Step-by-step redesign of a nanobody against the bacterial methyltransferase RsmD

The target was RsmD, the bacterial enzyme that methylates guanine 966 of 16S ribosomal RNA. The structures and binding outcomes described here, though plausible, are computed predictions, and none has been measured.

Target sequence, RsmD: MRITSGQYRGRVLEGPKSDKVRPTSDKVRQAIFNILNHGAKPLDGASVLDLFCGTGGLGIEALSNGASAVHFVDMDTSLIRKNIDKLGIGDEAQVTRKDVLKFHTPKTYDFIFMDPPYHMELAHKTLEHLQSLGVMKPDSLLIVETEKEAKLPPSFKIIQEKIYGDIKVSFLEQDQ

Starting binder, a nanobody: EVQLVESGGGLVQAGGSLRLSCVASGILLSRGPVAWYRQPPGNERDWVATIYKDRTLYADSVKGRFTVSRDNAKNTLYLQMNSLEPEDTATYYCWDSQYQIWGQGTLVTVSS

Folding the sequences together gives this model.
């Protein structure tokens, strides 16, 4: 698993110990950040929330592309802590070991990534939870990875969606 | 300008009750999530309760004892605290998500 662009391009991340865990592929992550880097909302100086962070691939890629800080949240933070140490990015990273559905913070973020494990119900529940948290500014961009058949709550404005094999990546803003 | 002002804190014996108020000016509390946080002495600020639209959420430690509510006409957030325990001792803060602002806090001390 390798950082695909930016300051840390080519750096190797520690991967899952089990074959049952499938992190976002390098190709999908590269495609996401190609879209973000050509978008209107700059990553440079941005604050980032990485929900269900796993290895931290998405949040670390954001740091590599100029984000100033990333908050990583997962039930299991062992891999992200190893990768933070390996890259020496401790000053830019905050790690919270918590069930995302029980996570609360007074902070807001410019970009929010979420790659929930596996099933539609958790993605839907997490999106509803985010609305109650107050973590999104009006122009915050939410990047959600789901199964390609996924239906998202109508309370979010879909900016665009892309299909990559069996997965869908949705770019969302808060609906006014 | 935009301001949140908490009140209603004080000293109370364990098992007692208090009602905290947070009055907002310069913003409408009804437009986004609003929350209560608390900071126990020597500790970090912890989330307590949130209200957004018709949804209320509570930290496990206060569920069943605390009730968050909002009076939109008075632009006021409330926290009803029942069955208070010494570990509820903290400075309680009102927080608004729209402007990411805090009140100055109100101290609650629960004696054994």

Residues were numbered sequentially along each chain as shown, not by an antibody scheme. The site on the target combined helix residues K102, Q131, S132 and L133 with loop residues H104, T105, P106, T108 and G134. It was mostly polar, with a proline at P106 and one positive charge at K102.

In the starting model, the binder's W95 and Q100 (both CDR3) and its framework residues Y37 and W102 gathered around the target's P106 and T108. Binder W47 lay against target H104, and binder D60 formed a salt bridge with target K102. From CDR1, P33 rested on target S132. From CDR2, Y52 covered target Q131, and R55 hydrogen-bonded to the backbone of target E128.

The first step was the substitution W95F in CDR3. The binding outcome for W95F, with the starting design as the point of comparison, was a predicted gain. W95 had packed against target P106, and F95 did the same with a smaller aromatic ring. The model lost the hydrogen bond from binder Q100 to target T108, so the gain did not come from added contacts; the smaller ring may simply have fitted better beside the proline. W95F was carried forward as the incumbent.

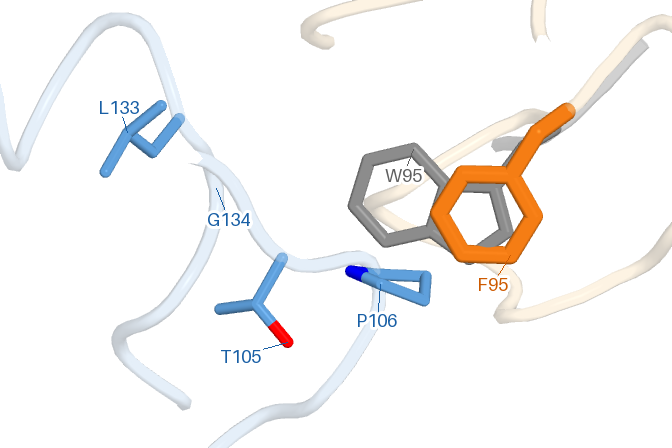
Close-up of W95F, with the old side chain gray, the new one orange and target residues T105, P106, L133 and G134 blue. Throughout, dashed lines are the polar contacts of just the one model drawn; the description keeps to bonds found in a majority of the models.

The next step combined V34T in CDR1, L57F in CDR2, and F95W and Y99N in CDR3. V34T, L57F, F95W and Y99N binding outlook: likely strongly negative against the incumbent. F95 had packed on target P106, and L57 had lightly touched target H104, H129 and S132; V34 and Y99 had no steady target contact. The new complex was not modelled with enough confidence to read its contacts, so the loss could not be assigned to any one of the four. The incumbent stayed.

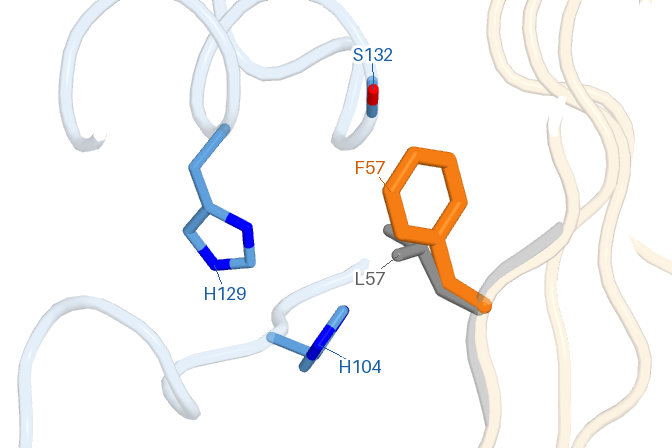
Close-up of L57F laid onto the earlier design's pose, with target residues H104, H129 and S132.

Another step brought together Y52T in CDR2 with F95I, S97N and Q100Y in CDR3. Y52T, F95I, S97N and Q100Y against the target: unfavorable, by a large predicted margin. Before the change, Y52 packed on target Q131 and S132, F95 on P106, and Q100 on T108 while hydrogen-bonding to the backbone of P106. S97 made only light contact with L133 and G134. Two aromatic side chains were removed at once, which may have cost packing, but the group was not separated. The incumbent was kept.

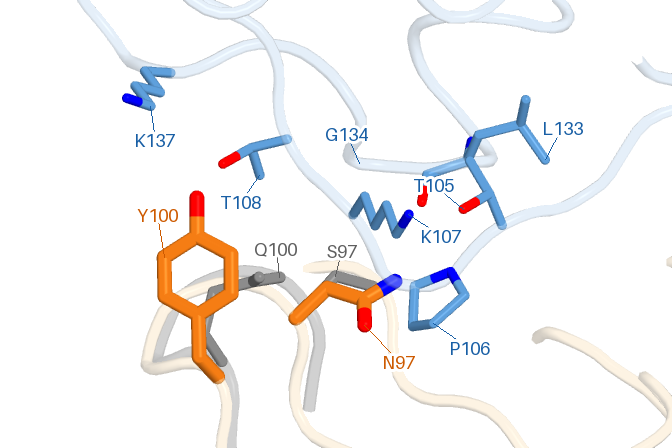
Close-up of Q100Y and S97N laid onto the earlier design's pose, with target residues T105, P106, K107, T108, L133, G134 and K137.

The following step paired P33L in CDR1 with Y52W and L57F in CDR2 and S97A in CDR3. Looking at P33L, Y52W, L57F and S97A, the binding verdict was strongly unfavorable, as predicted against the incumbent. P33 and Y52 had both packed on target S132, with Y52 also covering Q131. Three of the replacements were bulky and hydrophobic, perhaps a poor match for a polar stretch of helix, though the uncertain model could not confirm this. None of the four was retained.

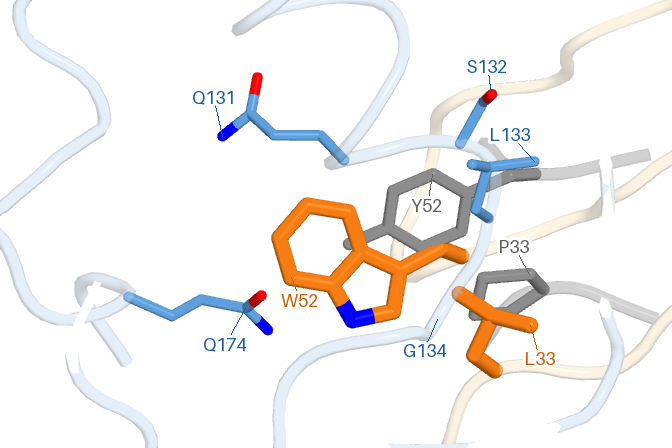
Close-up of P33L and Y52W, with target residues Q131, S132, L133, G134 and Q174.

Then came T50S, R55S and L57R in CDR2, with S97N in CDR3. The binding outcome for T50S, R55S, L57R and S97N, with the incumbent as the point of comparison, was a large predicted loss. R55 had hydrogen-bonded to target S132 and to the backbone of target E128. Serine is too short to replace arginine's reach, and moving the positive charge to position 57 may not have made up for it. T50, L57 and S97 had made only slight contacts, and no reliable new ones could be read. The incumbent remained.

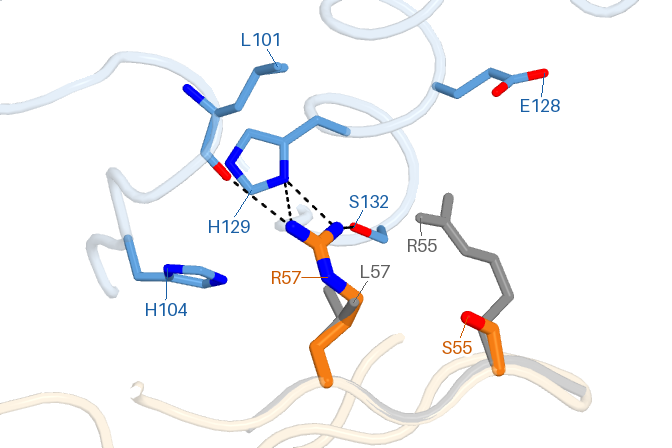
Close-up of L57R and R55S, with target residues L101, H104, E128, H129 and S132.

The step after that joined P33S in CDR1, L57I in CDR2, and F95I and S97N in CDR3. P33S, L57I, F95I and S97N binding outlook: likely strongly negative relative to the incumbent. F95I replaced a flat aromatic ring with a branched aliphatic chain where the binder met target P106, and P33S removed a side chain that had packed on target S132. Either could have contributed, but the interface was too uncertain to tell. The incumbent was unchanged.

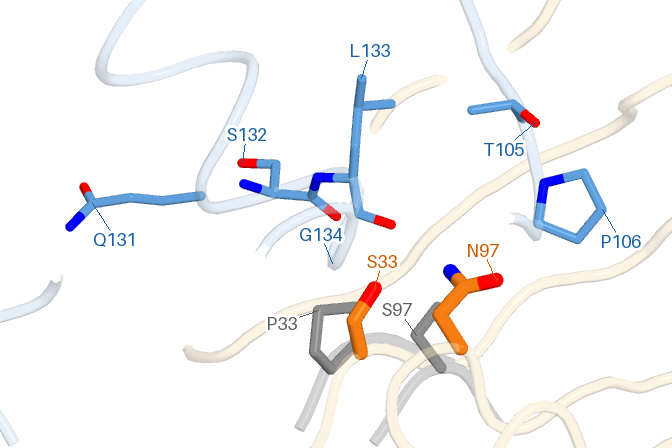
Close-up of S97N and P33S laid onto the earlier design's pose, with target residues T105, P106, Q131, S132, L133 and G134.

A further step tried Y52F, R55Y and L57K in CDR2 together with S97F in CDR3. Y52F, R55Y, L57K and S97F against the target: strongly unfavorable, by prediction. Y52F kept the ring that had covered target Q131 and S132 but removed its hydroxyl, while R55Y gave up the positive charge near target E128. The model offered no dependable contacts for the new side chains, so blame could not be divided among them. The incumbent was kept.

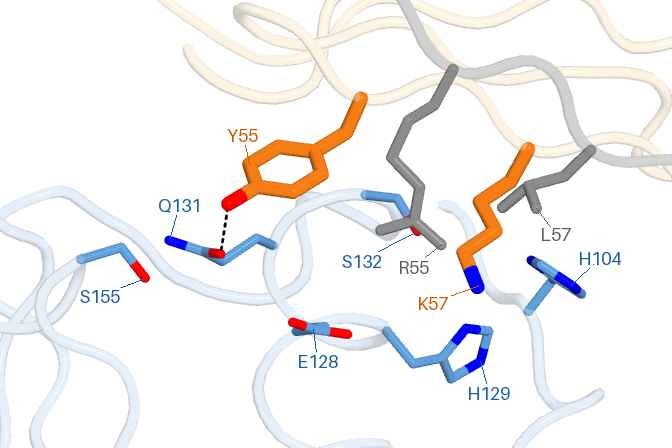
Close-up of R55Y and L57K, with target residues H104, E128, H129, Q131, S132 and S155.

L57W, in CDR2, was then made alone. Looking at L57W, the binding verdict was strongly unfavorable, as predicted against the incumbent. L57 had only grazed target H104, H129 and S132. Tryptophan is much larger, and one possible reading is that there was no room for it; the new pose was too uncertain to show where the ring went. With a single change, though, the predicted loss belonged to L57W itself. The leucine stayed.

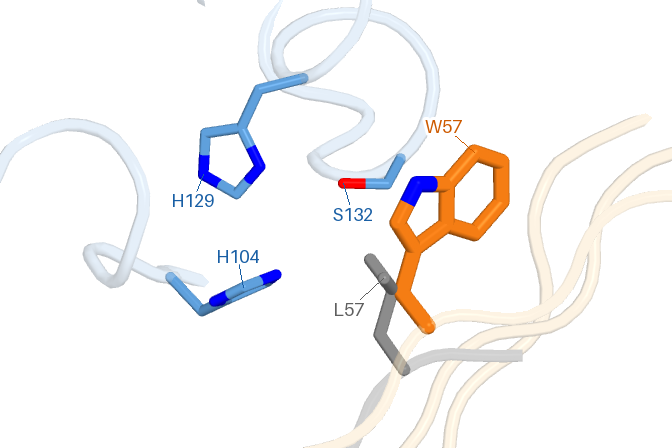
Close-up of L57W, with target residues H104, H129 and S132.

The same position was changed to lysine, L57K. The binding outcome for L57K, with the incumbent as the point of comparison, was a predicted loss. K57 gained hydrogen bonds to target H129 and S132 and packed on H129, and binder S97 came to rest on target G134. Meanwhile, binder R55 lost its hydrogen bonds to target S132 and the backbone of E128. The new contacts may have come at the expense of the old ones. L57 was retained.

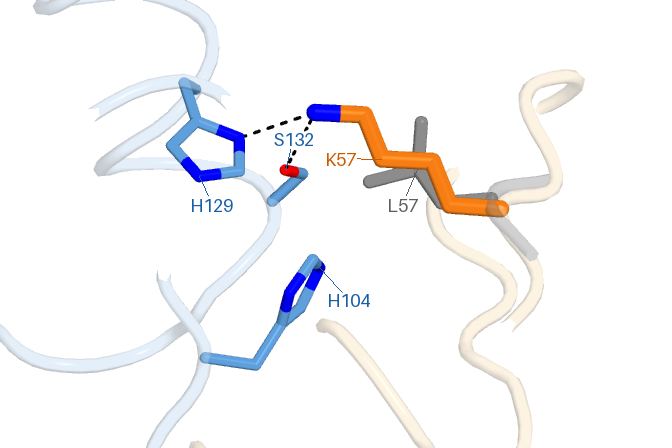
Close-up of L57K, with target residues H104, H129 and S132.

Isoleucine followed at that position, as L57I alone. L57I binding outlook: likely negative against the incumbent. I57 packed on target H104, where L57 had made only light contact with H104, H129 and S132. The contacts did not explain why this apparently firmer packing came with a worse prediction. L57 stayed in place.

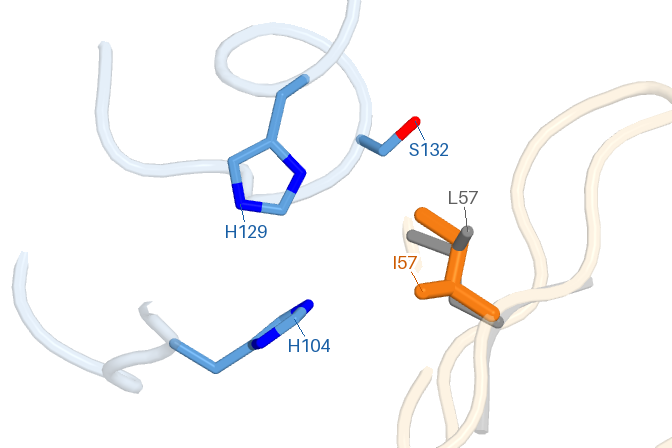
Close-up of L57I, with target residues H104, H129 and S132.

Y52N, in CDR2, was also tested alone. Y52N against the target: strongly unfavorable, as predicted. Y52 had packed broadly on target Q131 and S132; N52 instead hydrogen-bonded to the backbone of Q131, and binder P33 shifted onto target L133. The new polar contact probably did not repay the loss of the large aromatic surface. The incumbent kept its tyrosine.

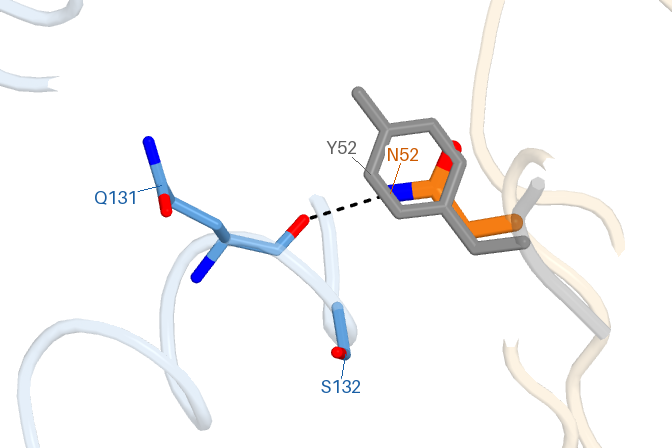
Close-up of Y52N, with target residues Q131 and S132.

In CDR3, S97H was made alone. Looking at S97H, the binding verdict was favorable, as predicted against the incumbent. S97 had only lightly touched target L133 and G134. H97 hydrogen-bonded to the backbone of L133 and packed on G134. Histidine's larger, polar ring probably gave the binder a firmer hold there than serine's short side chain. S97H joined W95F in the incumbent.

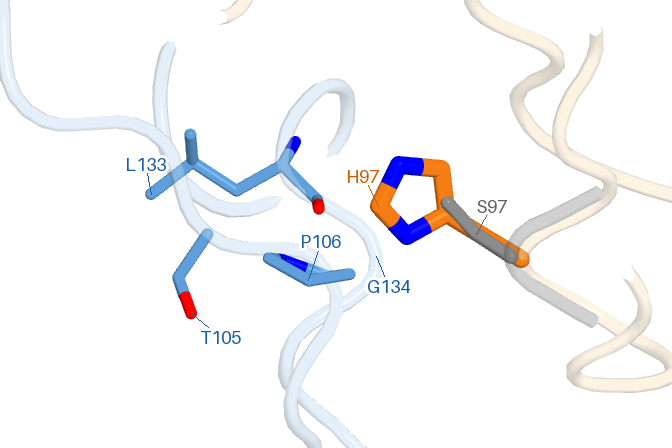
Close-up of S97H, with target residues T105, P106, L133 and G134.

P33T was made in CDR1 on this updated design. The binding outcome for P33T, with the incumbent as the point of comparison, was a predicted wash. P33 had packed on target S132; T33 hydrogen-bonded to the backbone of S132 and packed on L133 and G134, while binder H97 gained a hydrogen bond to the backbone of G134. The contacts looked richer, but they did not translate into a better prediction. The incumbent kept P33.

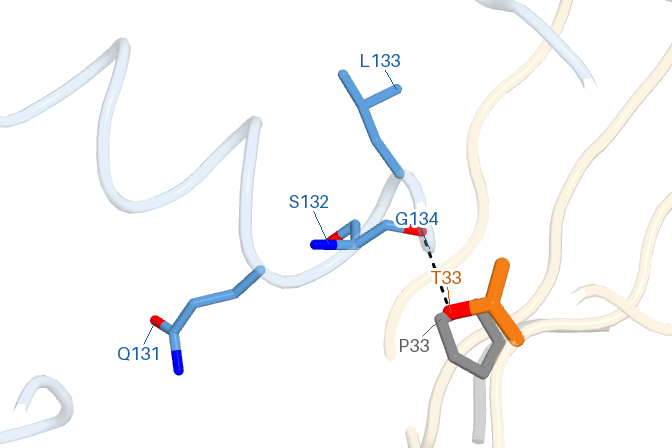
Close-up of P33T, with target residues Q131, S132, L133 and G134.

The next combination was T50Y, Y52R and R55K in CDR2 with F95R in CDR3. T50Y, Y52R, R55K and F95R binding outlook: likely strongly negative against the incumbent. Y52 had packed on target Q131 and S132, and F95 on P106. Both aromatic rings gave way to charged arginines, which may have suited those packing surfaces poorly. With no trustworthy new pose, the four effects could not be separated, and the incumbent stayed.

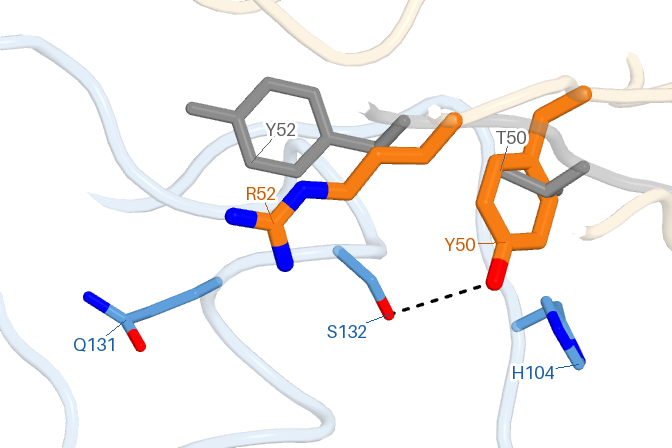
Close-up of Y52R and T50Y, with target residues H104, Q131 and S132.

Another step joined P33T in CDR1 with T50L, R55S and L57S in CDR2. P33T, T50L, R55S and L57S against the target: favorable, by prediction. T33 hydrogen-bonded to the backbone of target S132 and packed on that residue, and binder H97 gained a bond to the backbone of G134. L50 touched target H104 and S132 as lightly as T50 had. S55 lost arginine's contacts with E128, and S57 only brushed H104, where L57 had packed. P33T alone had been neutral, so the gain required something more in the combination, but the contacts did not show what. All four were carried forward.

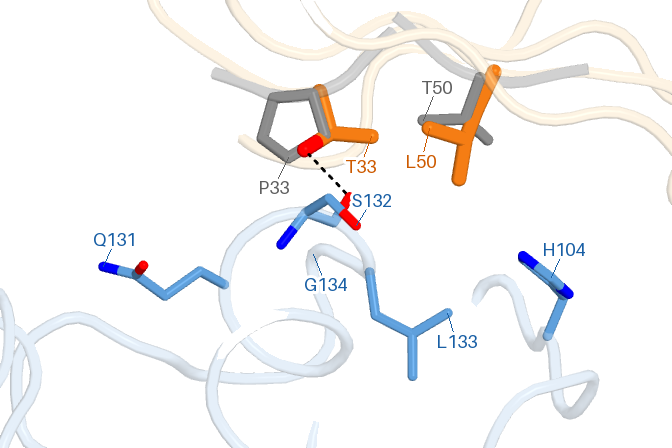
Close-up of P33T and T50L, with target residues H104, Q131, S132, L133 and G134.

This was the overall best design, predicted to bind far better than the start, with a modelled interface of moderate confidence. It carried P33T, T50L, R55S, L57S, W95F and S97H.

Final binder sequence: EVQLVESGGGLVQAGGSLRLSCVASGILLSRGTVAWYRQPPGNERDWVALIYKDSTSYADSVKGRFTVSRDNAKNTLYLQMNSLEPEDTATYYCFDHQYQIWGQGTLVTVSS

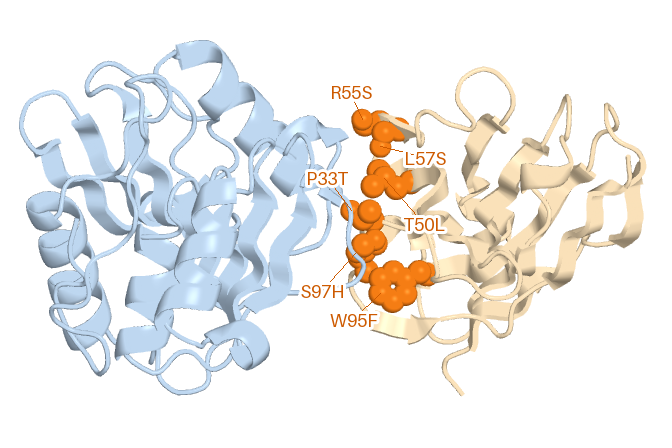
The whole final complex, with the target pale blue, the binder pale orange and the side chains that differ from the start shown as orange spheres.

For this target, the predictions favor an aromatic CDR3 residue against P106: phenylalanine at 95 did better than tryptophan in the single comparison, while isoleucine and arginine appeared only in losing combinations. Framework Y37 and W102 also met P106, W47 met H104, and D60 paired its negative charge with K102, though none of these was varied. Tyrosine at 52 is favored for covering Q131 and S132; asparagine alone was much worse. At 97, histidine is favored for reaching the backbone of L133 and G134. Threonine at 33 is acceptable, but showed no benefit by itself. At 57, tryptophan, lysine and isoleucine each did worse than leucine when tested alone, and serine is supported only within the winning combination. Arginine at 55 proved dispensable in that same setting, so its hydrogen bonds should not be treated as essential. The main things to avoid are giving up the aromatic surface at 52 and adding bulk at 57, and a richer list of contacts should not be taken as proof of stronger binding.